Designing a minibinder for the copper(I)-binding protein of Gracilimonas mengyeensis

The starting design is an 82-residue minibinder that lays its strands against the target, a copper(I)-binding protein from Gracilimonas mengyeensis. All structures and binding outcomes here are computed predictions, not measurements.

Target sequence: MIVGLTIGYTFVACSQEEKLPDVMPTLSGPEEWVRPAVKAGTSAAYFNYINELTIADTLLGVESMMAGITQVHESFKDADGMMAMKHKENVRVPAGDTLRFTQGGLHIMLMQLNEDLTEGDSVEVQLQFRQAGTFTKRLPVTSGSQ

Starting binder: MKKKIEVEIFFTPEYDDLFIEVKKGKKSMSVELPKIKINGKTVYEVVKIDGKEVTARTTPDYKEAIKIFIKIIEEMIKKILQ

Predicted starting complex, target first:
């Protein structure tokens, strides 16, 4: 005679998908940032913008309340072999393409700054697109990756 | 004949940032020499502003940056006095 205490073991199938973080930090440093700078001085903004439209777009200009002059610049090597930068008035972005603002490439210069930009501050930059209209980007001020 | 201009000079030791603005009446021009990092490397950036015209050059060589900076100051003084 087996005296069995029947413990009802109920499997409640809880459909929870385990979210495995796919962290591949082969790149260090921030993806988007503004470098520190002093009042009246110069800084630069770095980030990516995806044209999610099905047609090409054109960046017509950039602005920031933090700067007297805000311009898109393109790095190039001048005739003397020195790294230089020039104002890029319009930038075309094909449909579905990414506009990259990077060190050593296209970037947004913030000049004649109205105040110091220090680590922990944030800066807004407005991008004026022909098709998409105004896009506002908020960026952290940081020293970036070493 | 002496000619008078206004000069503002700022130096920010934290960034080794030397900034010079020259003014005469409503005209002004500036040149700045910040020390910055690009991809972990220290470089010197010489930025000249003349109205909406901006030019910039970078070099890892401080002596070269200073030579460019001084040349730009001379050019700014000559131009603003014309």
């Amino acid at each position: 005679m087996i005296v069995g205490l029947t413990i009802g073991y109920t499997f409640v199938a809880c459909s929870q998908e385990e979210k495995l973080p796919d962290v591949m930090p082969t790149l260090s440093g921030p993806e988007e940032w503004v470098r520190p700078a002093v009042k009246a001085g110069t800084s630069a903004a770095y980030f990516n913008y995806i044209n999610e439209l099905t047609i090409a777009d054109t960046l017509l200009g950039v602005e920031s309340m933090m700067a007297g002059i805000t311009q898109v610049h393109e790095s190039f090597k001048d005739a003397d072999g020195m790294m230089a930068m020039k104002h890029k008035e319009n930038v075309r972005v094909p449909a579905g393409d990414t506009l990259r603002f990077t060190q050593g490439g296209l970037h947004i210069m913030l000049m004649q700054l109205n105040e110091d930009l220090t680590e922990g501050d944030s800066v807004e930059v407005q991008l004026q697109f022909r098709q998409a209209g105004t896009f506002t980007k908020r960026l952290p001020v940081t020293s970036g990756s070493q | 004949m002496k000619k008078k201009i206004e000069v503002e000079i700022f130096f920010t030791p934290e960034y080794d940032d030397l900034f010079i603005e020259v003014k005469k009446g409503k005209k002004s021009m500036s040149v700045e020499l910040p020390k910055i990092k690009i991809n972990g490397k220290t470089v010197y950036e010489v930025v000249k502003i003349d109205g909406k015209e901006v030019t910039a050059r970078t070099t890892p060589d401080y002596k070269e940056a200073i030579k460019i900076f001084i040349k730009i100051i001379e050019e700014m003084i000559k131009k603003i006095l014309q």

The binder's fifth strand pairs with a target strand, A56 and T58 making backbone hydrogen bonds to target M85 and M83. Binder T12, Y15 and F19 cover the target loop from P36 to A40, and binder residues 37 to 39 lie along target Q103. Salt bridges join binder E45 to target R35 and binder R57 to target D78. Each variant is made from the working design, the best so far, and compared with it.

Problem: Binder Y15, in a loop, rests on target P36 and V38. Is the Y15F variant predicted to bind more tightly?

Solution: Yes, it is predicted to bind more tightly, and it becomes the working design. Phenylalanine keeps those contacts and adds target A37. Without the hydroxyl, the ring probably suits this nonpolar patch better.

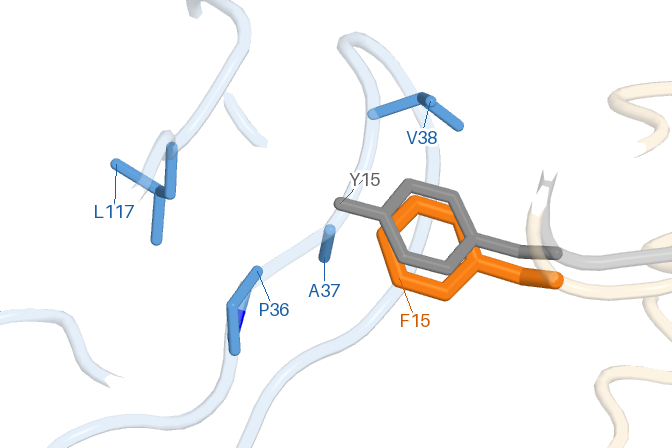
Y15F beside target P36, A37, V38 and L117, with the old side chain gray, the new one orange and target residues blue. Here and below, any dashes link polar atoms that lie close in one sampled model; only those that persist from model to model count as bonds in the text.

Problem: Binder N39, in a loop, hydrogen-bonds to target Q103 through both backbone and side chain. What would you expect N39R to do to binding?

Solution: Probably weaken it greatly, so N39 stays. Arginine only grazes target Q103 and Q146, and even the backbone bond is gone. A long, charged side chain seems to fit poorly here.

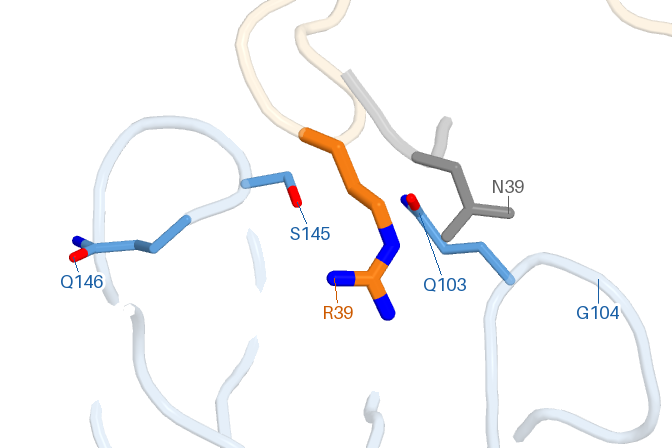
N39R with target Q103, G104, S145 and Q146.

Problem: Binder K37, on the third strand, makes a backbone hydrogen bond to target Q103. What is the predicted consequence of K37F?

Solution: Decline, and a steep one, so lysine stays. F37 keeps the bond, but binder N39 loses its backbone bond to Q103 and binder F15 loses target V38. The rigid ring may shift how the binder sits.

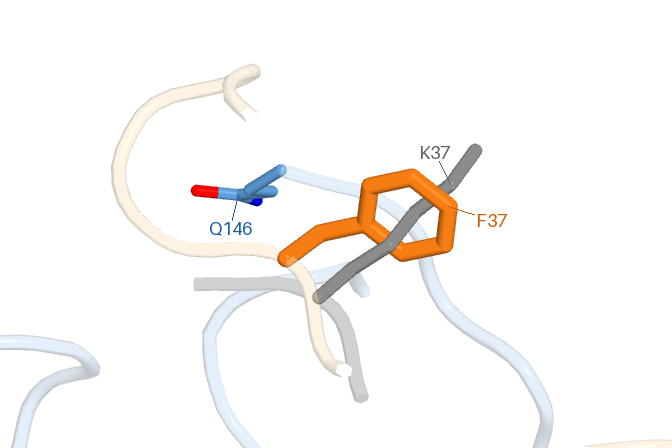
K37F with target Q146.

Problem: Binder V54, on the fifth strand, packs against target H73 and M111. Would V54I give a stronger or weaker predicted binder?

Solution: Weaker in the prediction, so valine stays. Isoleucine touches the same residues, but binder K52 loses its backbone hydrogen bond to target Q71. The extra carbon may push the neighboring loop away.

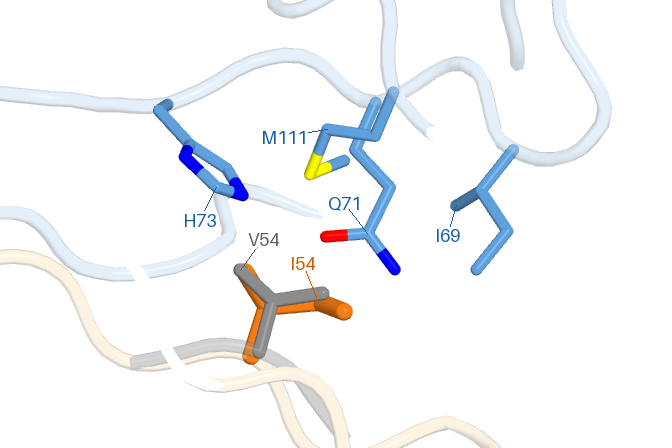
V54I among target I69, Q71, H73 and M111.

Problem: Binder I38 leans on target Q103, to which binder N39 is hydrogen-bonded. Does I38E+N39L tighten predicted binding?

Solution: Yes, predicted binding is tighter, and both substitutions enter the working design. E38 still leans on Q103. L39 gives up the side-chain hydrogen bond but keeps the backbone one and packs against Q103. Snug packing may be worth more than the lost bond, though neither substitution can be credited alone.

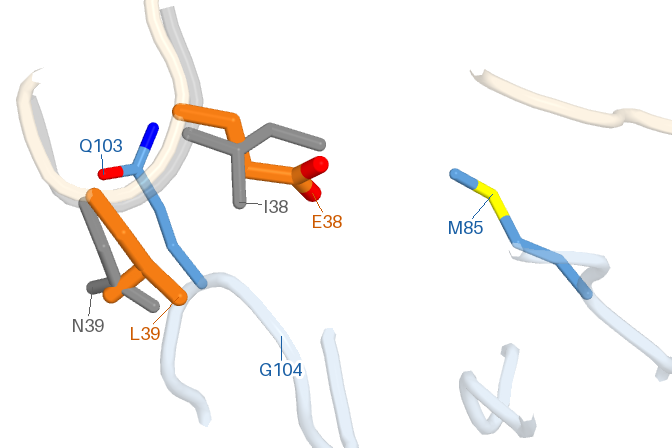
I38E+N39L with target M85, Q103 and G104.

Problem: Binder E38, on the third strand, now lies against target Q103. What, if anything, should E38D do to predicted binding?

Solution: Probably weaken it severely, so E38 is kept. The variant has no reliable modelled placement on the target. Since isoleucine and glutamate both serve here, charge is unlikely to be the key. Aspartate may offer too little carbon for packing, and it generally favors strands less.

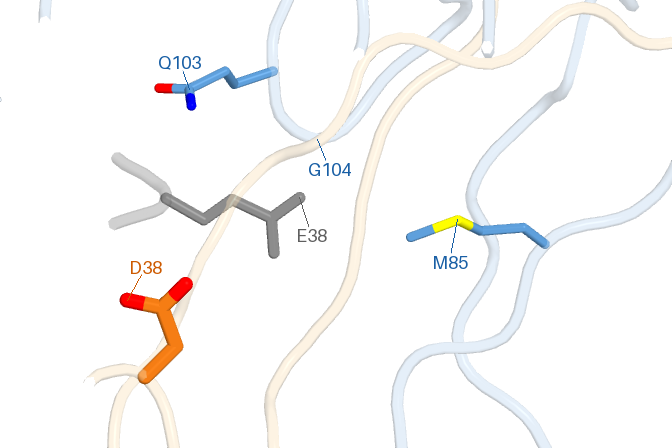
E38D overlaid on the working design's pose, with target M85, Q103 and G104.

Problem: Binder E32, on the third strand, touches target G41 and hydrogen-bonds to the backbone and side chain of target T42. What verdict describes the expected effect of E32V?

Solution: Decline is predicted, and E32 stays. Valine merely brushes target A40, G41 and T42. Binder V47 gains contact with T42, while binder T59 loses target M82. The likely cost is the hydrogen bonding, which valine's side chain cannot supply.

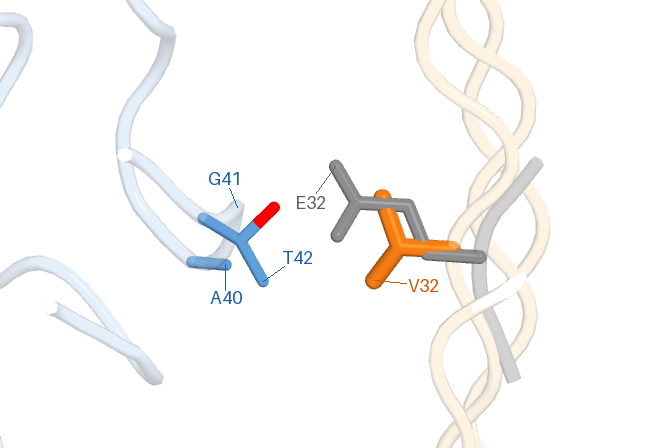
E32V with target A40, G41 and T42.

Problem: Binder F19, on the second strand, covers target A40. With F19S, would you expect a stronger or weaker binder?

Solution: Weaker, by prediction, so F19 remains. Serine makes no lasting target contact, although binder V54 picks up target Q71. Covering a residue as small as alanine probably takes a large nonpolar side chain.

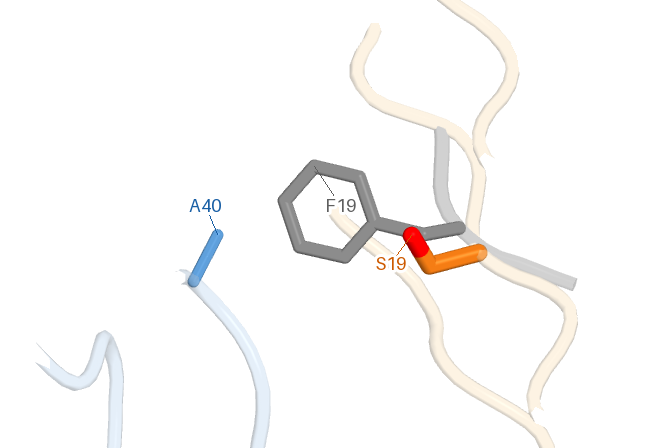
F19S with target A40.

Problem: Binder T12, on the first strand, sits against target V38. Is the T12S variant expected to bind more tightly?

Solution: Yes, tighter binding is predicted, and S12 joins the working design. Serine keeps the hydroxyl, drops a methyl group and still touches V38. The contacts do not explain the gain.

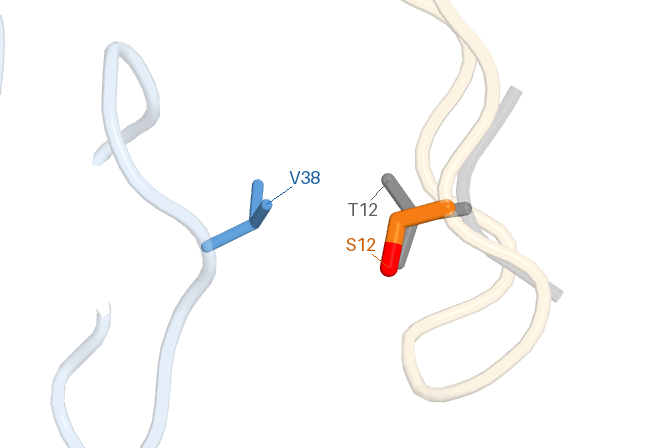
T12S with target V38.

Problem: Binder K52, in a loop, makes a backbone hydrogen bond to target Q71. How would you expect K52Q to affect binding, if at all?

Solution: Probably not at all, and the working design keeps lysine. Glutamine makes the same backbone bond, so the positive charge appears dispensable.

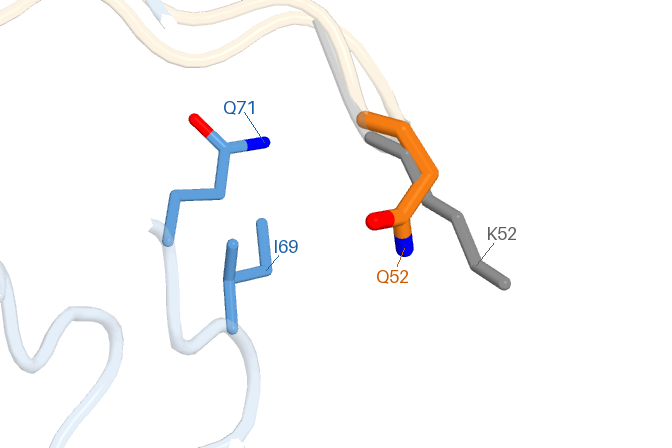
K52Q with target I69 and Q71.

Problem: On the binder's fifth strand, R57 forms a salt bridge with target D78 and packs against target M82 and A84, while T58 pairs with the backbone of target M83. What is predicted for R57K+T58S?

Solution: Decline, a large one, and neither substitution is kept. The model finds no dependable arrangement for the complex. Lysine preserves the charge but lacks arginine's reach and flat guanidinium group, which may matter, though this variant alone cannot separate the two changes.

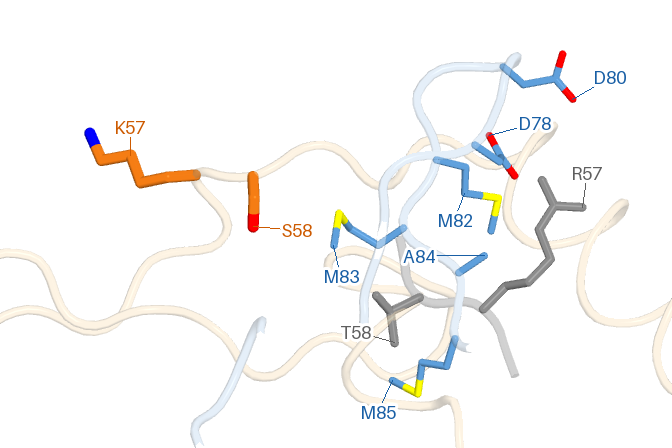
R57K+T58S overlaid on the working design's pose, with target D78, D80, M82, M83, A84 and M85.

Problem: Binder K52 and T58 bond through their backbones to target Q71 and M83, respectively. Would K52Q+T58S make a stronger or weaker predicted binder?

Solution: Neither; predicted binding is comparable, and the working design stands. Both bonds survive, and binder V54 gains contact with target I69. Serine is tolerated at 58 here, which points to R57K as the likelier cause of the previous decline.

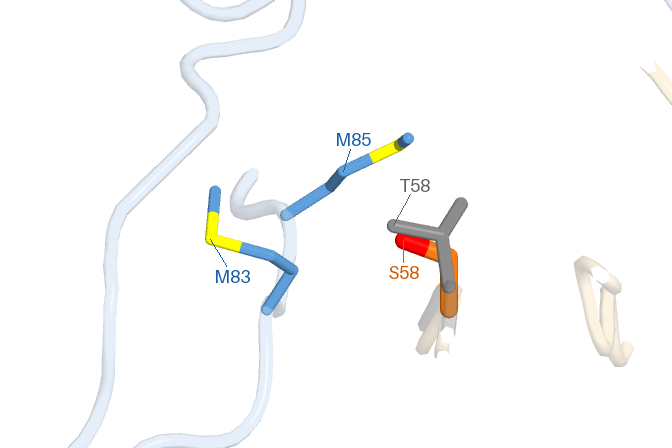
T58S with target M83 and M85.

Problem: Binder D17, on the second strand, touches target V38, and binder E64, on the helix, packs against target M82. Is D17S+E64R predicted to bind more tightly?

Solution: No; predicted binding is far weaker, and both are set aside. No trustworthy placement emerges. One substitution removes a negative charge and the other reverses one, and either could be responsible.

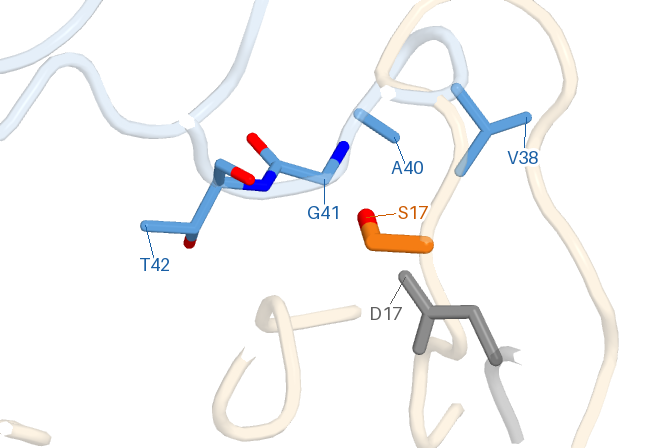
D17S overlaid on the working design's pose, with target V38, A40, G41 and T42.

Problem: Binder E64 rests on target M82. What would you expect E64R alone to do to binding?

Solution: Probably weaken it greatly, so E64 stays. The binder again has no reliable modelled position. E64R is thus enough to account for the previous result, leaving the effect of D17S unknown. Arginine may crowd M82 or upset the charge balance near binder R57, which also touches that methionine.

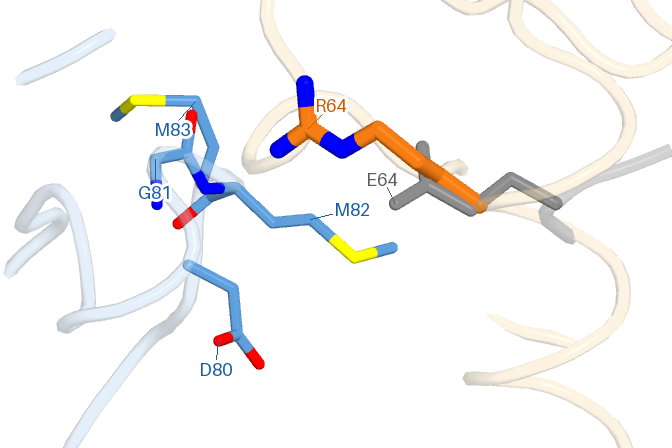
E64R overlaid on the working design's pose, with target D80, G81, M82 and M83.

Problem: Binder E32 lies against target G41 and T42 and hydrogen-bonds to the latter. What verdict gives the predicted consequence of E32A?

Solution: Decline, in the model, so glutamate remains. Alanine holds no steady contact with the target, and binder I49 loses target Q112. As with valine, a short nonpolar side chain apparently cannot replace the bonds to T42.

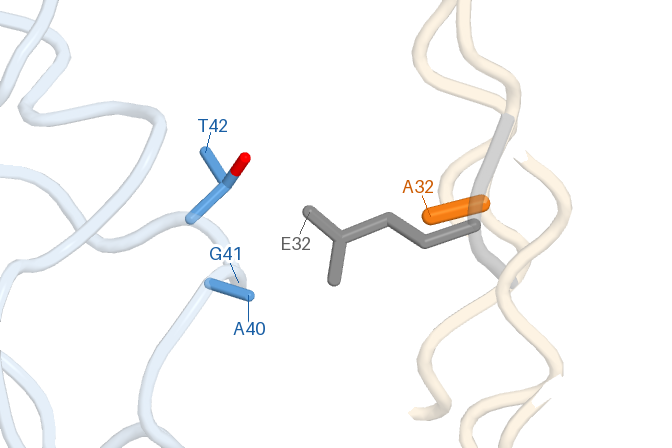
E32A with target A40, G41 and T42.

Problem: Binder I20, on the second strand, has no consistent target contact, while binder A56 pairs with the backbone of target M85 and packs against that residue. Would you call I20V+A56G a stronger or weaker predicted binder?

Solution: Neither; it is predicted to bind comparably and is not adopted. V20 likewise makes no steady contact. Glycine keeps the backbone bond but loses the packing on M85, which binder E45 now touches, perhaps compensating. Binder R57 gains a salt bridge with target D80 and loses target A84.

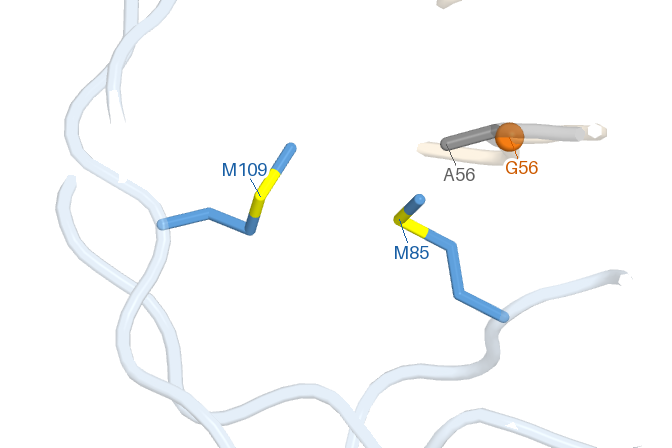
A56G with target M85 and M109.

Problem: Binder K52 bonds through its backbone to target Q71, and binder A56 both pairs with and rests on target M85. Is K52Q+A56G predicted to bind more tightly?

Solution: No, predicted binding is essentially unchanged, and the working design stands. Both backbone bonds persist, and binder E45 again takes over the packing on M85. Binder F19 gains target V38 and G41, while binder I49 and R57 lose target Q112 and A84, respectively. These shifts may roughly cancel.

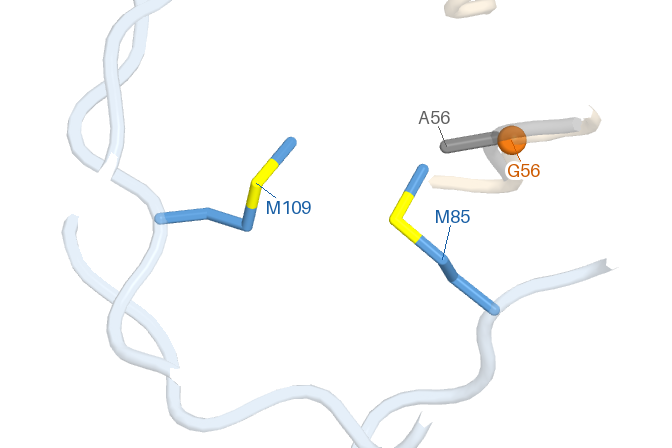
A56G with target M85 and M109.

The best design overall carries T12S+Y15F+I38E+N39L. It is predicted to bind far better than the starting design, with a confidently modelled interface.

Final binder: MKKKIEVEIFFSPEFDDLFIEVKKGKKSMSVELPKIKELGKTVYEVVKIDGKEVTARTTPDYKEAIKIFIKIIEEMIKKILQ

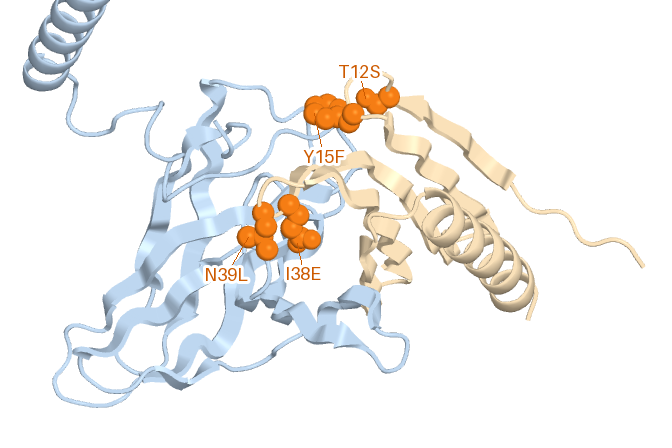
The final complex, with the target pale blue, the binder pale orange and the side chains that differ from the start as orange spheres.

On the target loop from P36 to A40, the predictions favor aromatic cover, with phenylalanine at binder positions 15 and 19, and serine over threonine at 12. At target T42 they favor the long, hydrogen-bonding glutamate at binder 32 over valine or alanine. Around target Q103 they favor backbone hydrogen bonds and close packing from binder K37 and the E38 and L39 pair. Phenylalanine at 37, aspartate at 38 and arginine at 39 all carry large predicted penalties.

Along the target strand from M82 to M85, the predictions favor keeping the backbone pairing, with binder R57 reaching target D78 and binder E64 against M82. Arginine at 64 is best avoided, and probably lysine at 57. Against target H73 and M111, valine at binder 54 is favored over the larger isoleucine. Binder positions 52, 56 and 58, which hydrogen-bond through the backbone, tolerate the modest substitutions tried with little predicted change.